Interviewer: The site includes a glycine at the very tip of the target's tail. What protein is this?

Designer: The sulfur carrier protein ThiS, from Cytophagales, and the binder is a 94-residue minibinder. Every structure and outcome here is computed, not measured.

Interviewer: The target sequence is: MTLFVNNEPLEAPQPPTLAATIELLALTPLRGLAVAVNDVVVARPDWPACQLREHDRLTIIRATQGG

The starting binder is: SFLSKYSKKDLKKVLKFFKQFGKVIAKDFPDDPKNVEIKVYLDELPDGTIRVTFDVYKKDDKKDPKDKPPIGKFIVDLSPKQFEDIVERQAKKQ

Folding the sequences together gives this model.
Amino acid sequence: MTLFVNNEPLEAPQPPTLAATIELLALTPLRGLAVAVNDVVVARPDWPACQLREHDRLTIIRATQGG
Amino acid sequence: SFLSKYSKKDLKKVLKFFKQFGKVIAKDFPDDPKNVEIKVYLDELPDGTIRVTFDVYKKDDKKDPKDKPPIGKFIVDLSPKQFEDIVERQAKKQ
């Protein structure tokens, strides 16, 4: 199935959870990482239950602490 | 300027979207940000980078809020393309 991560196509096996997709993308450590699915921000505790569907759009950003 | 090509209406939608991210991101930093307000700013850096700044303030600082420094600050640096993609999606929302 195809997802779009920051407008880039990503082929994912099986309908994944958001948590599994973050793991697939090797985005650890998670500090400062935030994700929206179809423009709705999903808090980190909700990632394991968030099921993704064909053509879902993920916006992934990572913040760093400013000084 | 790169940012000047966007309407104020579209930039407001983008700032609202980023504010939602800021609320989630704030939980990752060492302070336990109970009862906070987040201000979001956009700046264009000399190299073309679009900087999104999230300033975190204590809520209920009555009558002195302007002079107090934020209790936390985070940044996200975006390429012009990444920022354009976000603006286009947010501008299409009703």
């Amino acid at each position: 199935m195809t997802l779009f991560v920051n407008n880039e196509p990503l082929e994912a096996p099986q309908p994944p959870t958001l948590a599994a997709t973050i793991e697939l993308l090797a985005l650890t450590p998670l500090r400062g990482l935030a994700v929206a699915v179809n423009d709705v921000v999903v808090a980190r505790p909700d990632w394991p239950a968030c099921q993704l569907r064909e053509h879902d759009r993920l916006t992934i950003i990572r913040a760093t602490q400013g000084g | 300027s790169f940012l000047s090509k966007y309407s104020k209406k579209d930039l407001k939608k983008v700032l609202k979207f980023f504010k939602q991210f800021g609320k989630v991101i704030a939980k990752d930093f060492p302070d336990d940000p109970k009862n906070v307000e987040i201000k979001v700013y956009l700046d264009e850096l000399p190299d073309g980078t679009i900087r999104v700044t999230f300033d975190v303030y204590k809520k209920d600082d009555k009558k002195d809020p302007k002079d107090k420094p934020p209790i936390g600050k985070f940044i996200v640096d975006l390429s012009p393309k990444q920022f354009e993609d976000i603006v286009e999606r947010q501008a299409k929302k009703q």

How do they meet?

Designer: The binder's first helix covers target A34, A36, V41 and I61. Its third strand pairs with the target's tail, and its second helix reaches target N7, D39 and R57. Each variant mutates the best design so far and is compared with it.

Interviewer: Take F29Y+D85Y. Binder loop residue F29 rests on target R31, and helix residue D85 hydrogen-bonds to target N7.

Designer: The predicted effect is positive, and both mutations carry forward. Y29 adds target G32 and Q65, while Y85 lies against N7 and hydrogen-bonds to R57. Broader coverage probably helps, though neither tyrosine can claim sole credit.

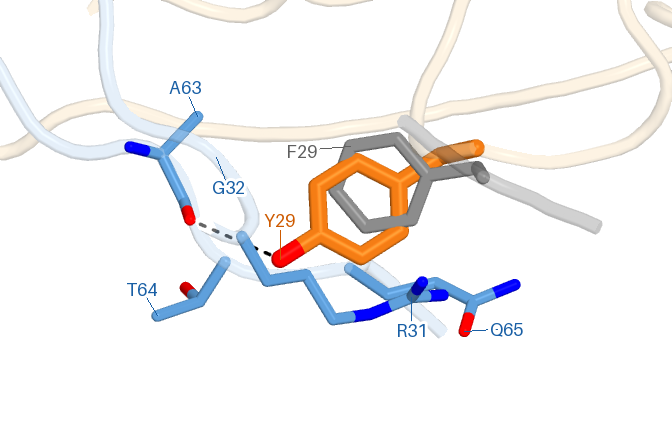
F29Y near target R31, G32 and Q65, with the old side chain gray, the new one orange and target residues blue. Here and below, any dashes link polar atoms that lie close in one sampled model; some don't hold up in repeat predictions, and the text doesn't count them.

Interviewer: What about V76W+R89K? Strand residue V76 touches target I61 and A63, and R89, in the second helix, forms a salt bridge with target D39.

Designer: It is expected to be a much weaker binder. W76 keeps only I61, the salt bridge goes, and so does binder Q90's hydrogen bond to D39. Tryptophan may be too bulky here, but the mutations are not separated.

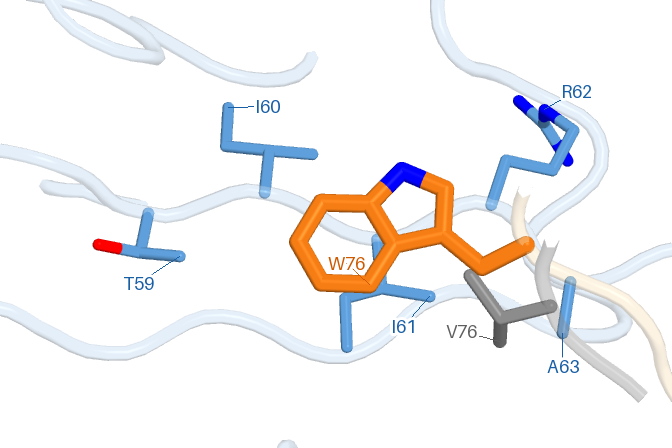
V76W beside target I61 and A63.

Interviewer: And F21R+V24L, in the first helix? F21 spans target A34, V35, A36, V41, T59 and I61, while V24 touches V41.

Designer: That is computed to be highly unfavorable, with no reliable binding arrangement. Burying arginine's charge against this largely nonpolar patch is a plausible cause.

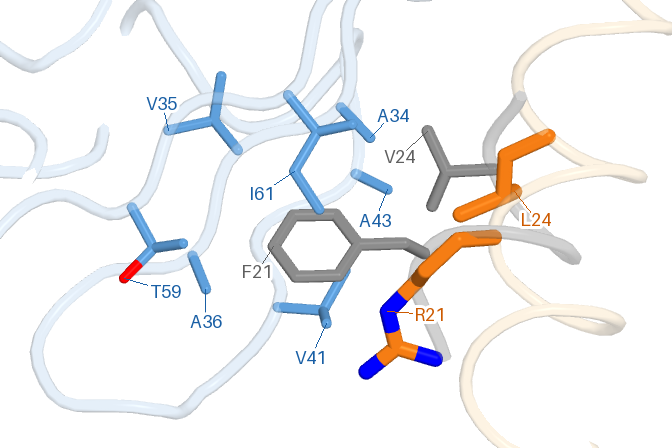
F21R+V24L by target A34, V41 and I61.

Interviewer: In I25V+Y29Q, the helix's I25 starts against target G32, A34, I61 and A63, and Y29 against R31, G32 and Q65.

Designer: The predicted effect is strongly negative. V25 retains only A63, Q29 has no lasting contact, and binder D28 leaves target R31. The smaller side chains seem to loosen this end of the interface.

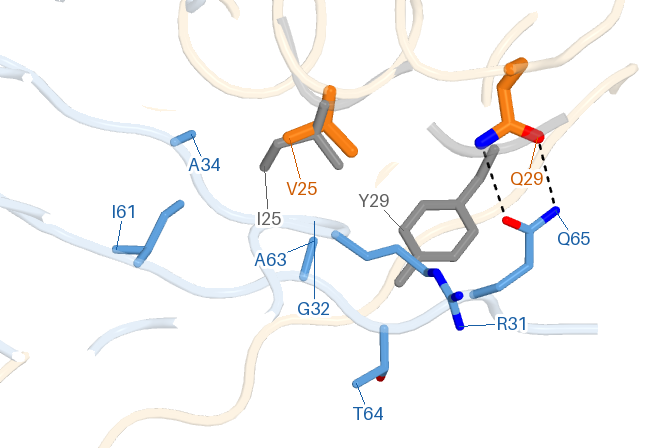
I25V+Y29Q near target R31, A34 and A63.

Interviewer: How about I25V+R89P, changing that same isoleucine and the arginine paired with target D39?

Designer: This one is expected to bind more weakly. V25 loses target A34 and I61, and P89 touches D39 and R57 without a salt bridge. Shorter reach could be responsible, as could proline straining the helix.

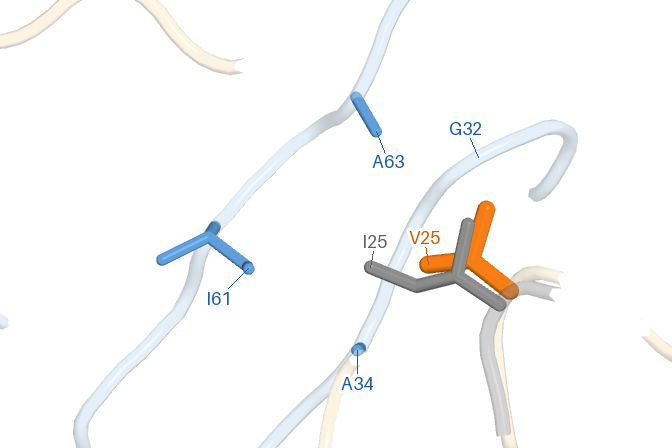
I25V beside target G32, A34, I61 and A63.

Interviewer: Consider F17L+I75T. F17, in the first helix, covers target A36, D39 and T59, and I75 pairs its backbone with target T64.

Designer: The predicted effect is neutral, so neither is kept. L17 only grazes the target, while T75 preserves the pairing and adds a hydrogen bond to T64. New contacts from binder F18 and I86 may compensate.

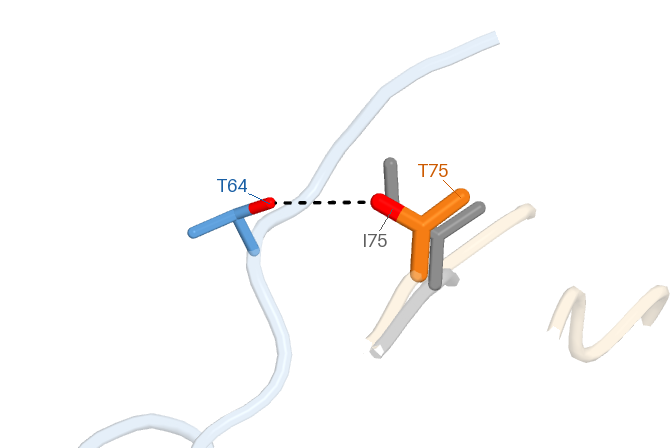
I75T beside target T64.

Interviewer: What does Q20N+Y29F do? Helix residue Q20 leans on target V41, and Y29 on R31, G32 and Q65.

Designer: Little changes in the prediction. N20 still reaches V41, and F29 holds R31 and Q65, suggesting the tyrosine's hydroxyl is dispensable.

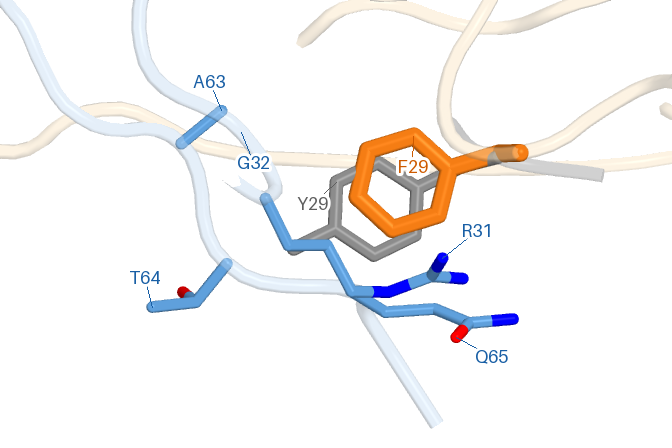
Y29F near target R31, G32 and Q65.

Interviewer: And Q20N+R89S, altering the contact with target V41 and the salt bridge to D39?

Designer: The pair is computed to be very unfavorable. N20 hardly reaches V41, and S89 hydrogen-bonds to D39 while binder Q90 stops doing so. Since Q20N is tolerated alongside Y29F, serine is the likelier culprit.

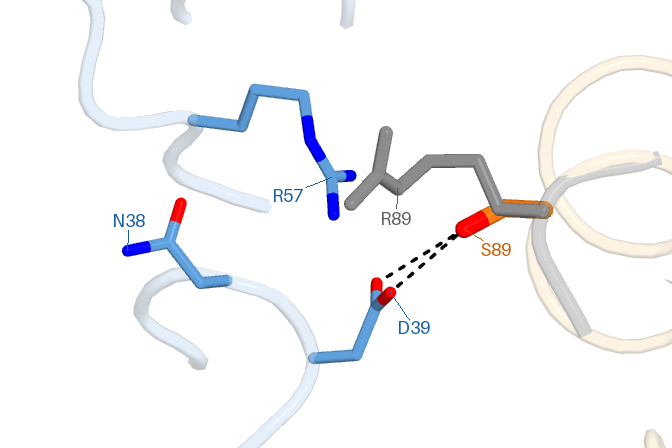
R89S near target N38, D39 and R57.

Interviewer: Then there is Q20N+Q82F. Q20 touches target V41, while Q82, in the second helix, has no consistent contact.

Designer: It is expected to be a stronger binder and becomes the best design so far, with both mutations. N20 keeps V41, and F82 settles against target N6. A ring lying on that amide plausibly adds buried surface, although Q82F never appears alone.

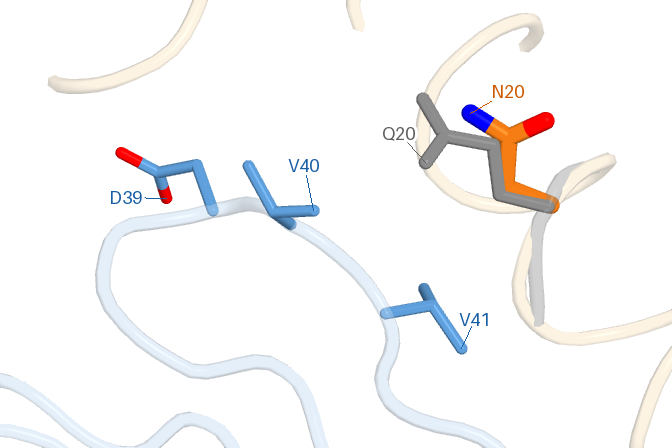
Q20N near target D39, V40 and V41.

Interviewer: What of G72D+Q90L? Strand residue G72 makes no regular contact, and helix residue Q90 hydrogen-bonds to target D39.

Designer: The predicted effect is sharply negative. D72 bonds to target Q65 and binder K93 gains a salt bridge with D39, but binder D28 loses target R31. Leucine may sit poorly against a carboxylate, or the strand may need glycine's flexibility.

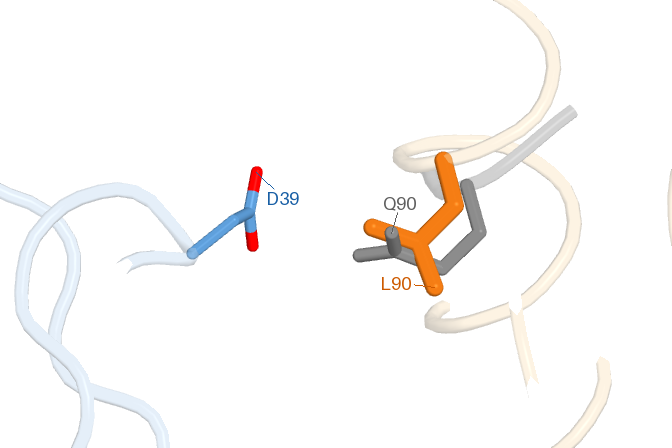
Q90L beside target D39.

Interviewer: In K16R+K73R, helix residue K16 has no stable target contact, and strand residue K73 pairs with target G66.

Designer: Predicted binding is essentially unchanged. R16 stays uninvolved and R73 keeps the backbone bond, as one might expect from swaps that preserve charge.

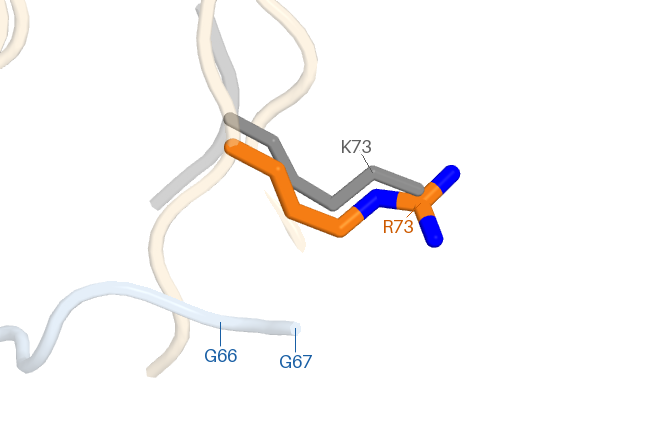
K73R beside target G66 and G67.

Interviewer: How does F17Q+F74Y fare? F17 covers target A36, D39 and T59, while strand residue F74 just brushes A63 through G66.

Designer: It is computed to be neutral. Q17 hydrogen-bonds to the backbone of target D39, and Y74 meets Q65. Binder Q90 loses its bond to D39, so gains and losses may cancel.

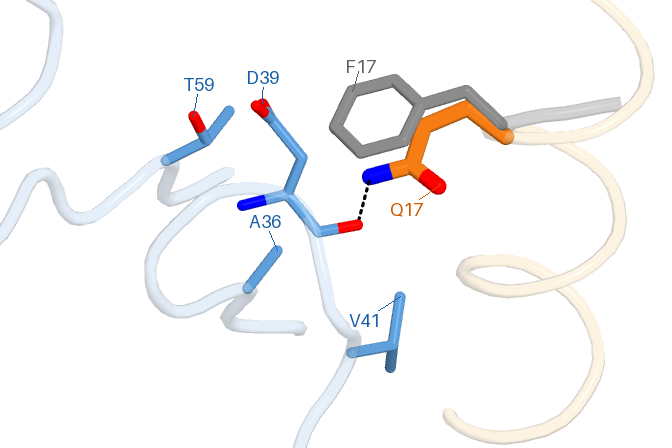
F17Q near target A36, D39 and T59.

Interviewer: And N20D+F21I? N20 touches target V41, and F21 covers the patch around A34 and I61.

Designer: Binding is expected to stay similar. D20 keeps V41, and I21 holds A34, V41 and I61. A smaller hydrophobic residue apparently suffices.

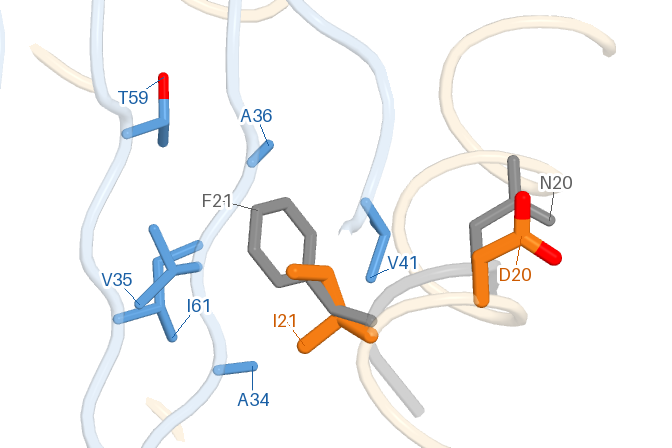
F21I+N20D by target A34, V41 and I61.

Interviewer: What about F21M+K73L, changing that same phenylalanine and the lysine paired with target G66?

Designer: Again the predicted effect is neutral. Flexible, nonpolar M21 reaches the same target residues as the ring. L73 keeps the pairing, which uses backbone atoms and so needs no lysine.

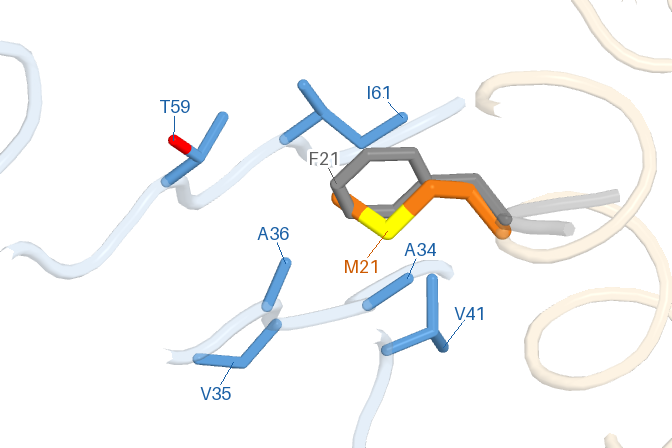
F21M over target A34, A36, V41 and I61.

Interviewer: Take F17Y+R89A. F17 lies on target A36, D39 and T59, and R89 pairs its charge with D39.

Designer: This is expected to bind about equally well. Y17 hydrogen-bonds to T59, while A89 scarcely touches anything. So the salt bridge is not essential in this combination. Tyrosine may compensate, or alanine may suit the helix better than serine, but the contacts don't settle it.

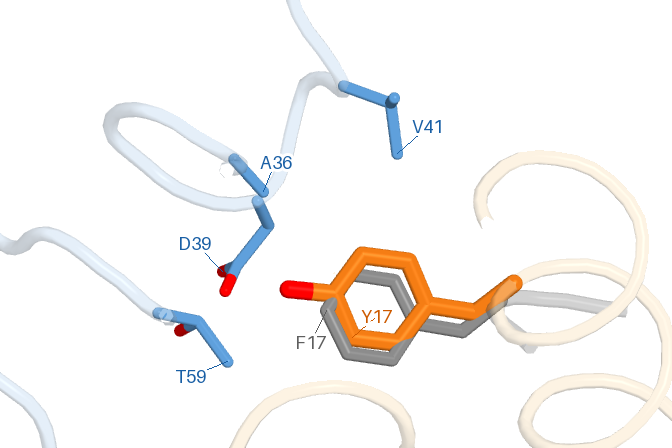
F17Y near target A36, D39 and T59.

Interviewer: And Y29F+K68Q? Y29 now rests on target R31, T64 and Q65, while loop residue K68 has no settled contact.

Designer: The computed outcome is level. F29 keeps those partners and adds target G32, and Q68 stays clear. Once more, the ring seems to be enough.

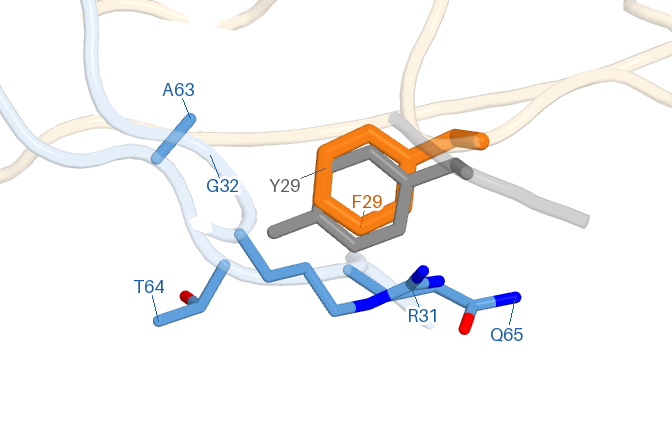
Y29F near target R31, T64 and Q65.

Interviewer: What happens with F18R+K73E? F18, in the first helix, has no persistent target contact, and K73 pairs with target G66.

Designer: The predicted effect is severely negative, and no dependable complex emerges. Arginine might disrupt the binder's own core, or glutamate might repel the carboxylate ending the target's tail. Both are guesses.

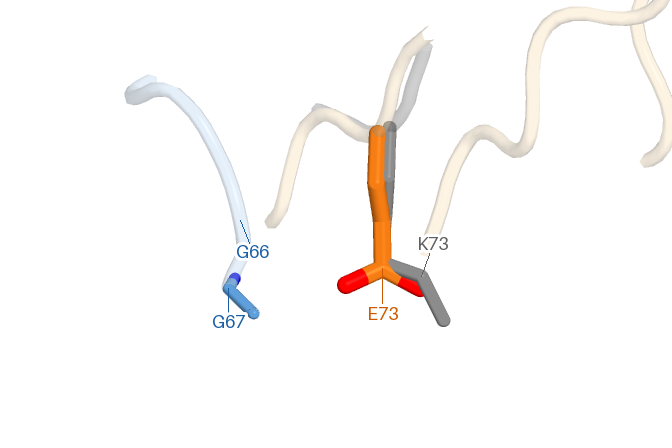
K73E near target G66 and G67, with the variant laid onto the earlier design's pose.

Interviewer: In I25M+Y29W, I25 begins on target A34, I61 and A63, and Y29 on R31, T64 and Q65.

Designer: That is computed to be unfavorable. M25 loses I61, W29 loses T64, and binder D28 no longer rests against target R31. Shape probably matters here as well as hydrophobicity.

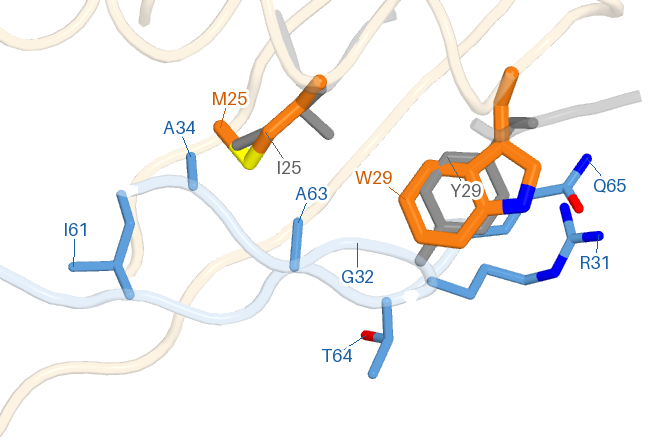
Y29W+I25M near target R31, I61 and T64.

Interviewer: And F21Y+I25T, where both original residues touch target A34 and I61?

Designer: It is expected to be a far weaker binder, with no trustworthy placement on the target. Each mutation brings a hydroxyl to a nonpolar surface, where shedding water is likely to be costly.

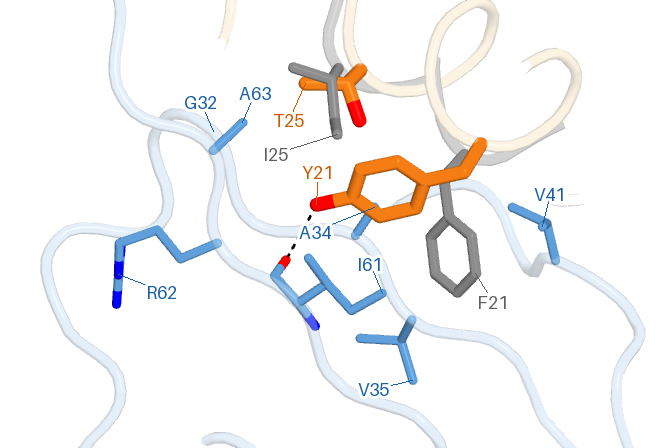
F21Y+I25T near target A34, V41 and I61.

Interviewer: Which design comes out best overall?

Designer: The one carrying Q20N+F29Y+Q82F+D85Y. It has a confidently modelled interface and is expected to be a stronger binder than the start.

Its sequence is: SFLSKYSKKDLKKVLKFFKNFGKVIAKDYPDDPKNVEIKVYLDELPDGTIRVTFDVYKKDDKKDPKDKPPIGKFIVDLSPKFFEYIVERQAKKQ

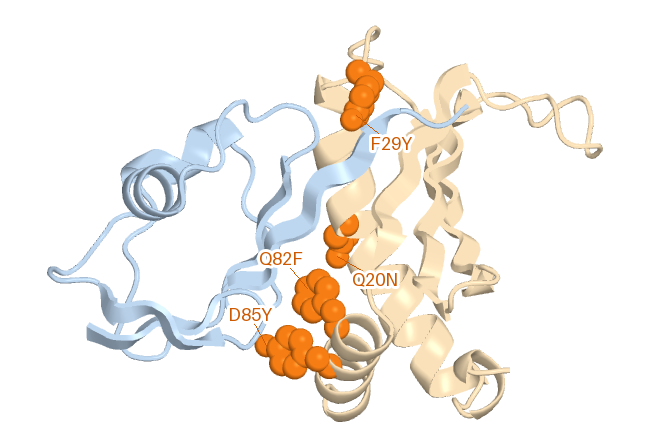
The final complex, with the target pale blue, the binder pale orange and side chains that differ from the start as orange spheres.

Interviewer: So what does this target want from a binder?

Designer: The predictions favor hydrophobic cover over target A34, V41, I61 and A63. That means phenylalanine, methionine or isoleucine at binder position 21, isoleucine at 25 and valine at 76. They favor tyrosine or phenylalanine at 29, against target R31, and rings at 82 and 85, by target N6 and N7.

Binder positions 73 and 75 pair with the tail through their backbones and accept some variety, as do the side chains at 17 and 20. The best design also keeps binder D28 by target R31 and R44, and binder R89 and Q90 by target D39, though those bonds to D39 are sometimes expendable.

Because mutations come in pairs, the warnings are tentative. The predictions disfavor polar or charged groups at 21, replacing I25, tryptophan at 29 or 76, serine or proline at 89, and the combinations F18R+K73E and G72D+Q90L.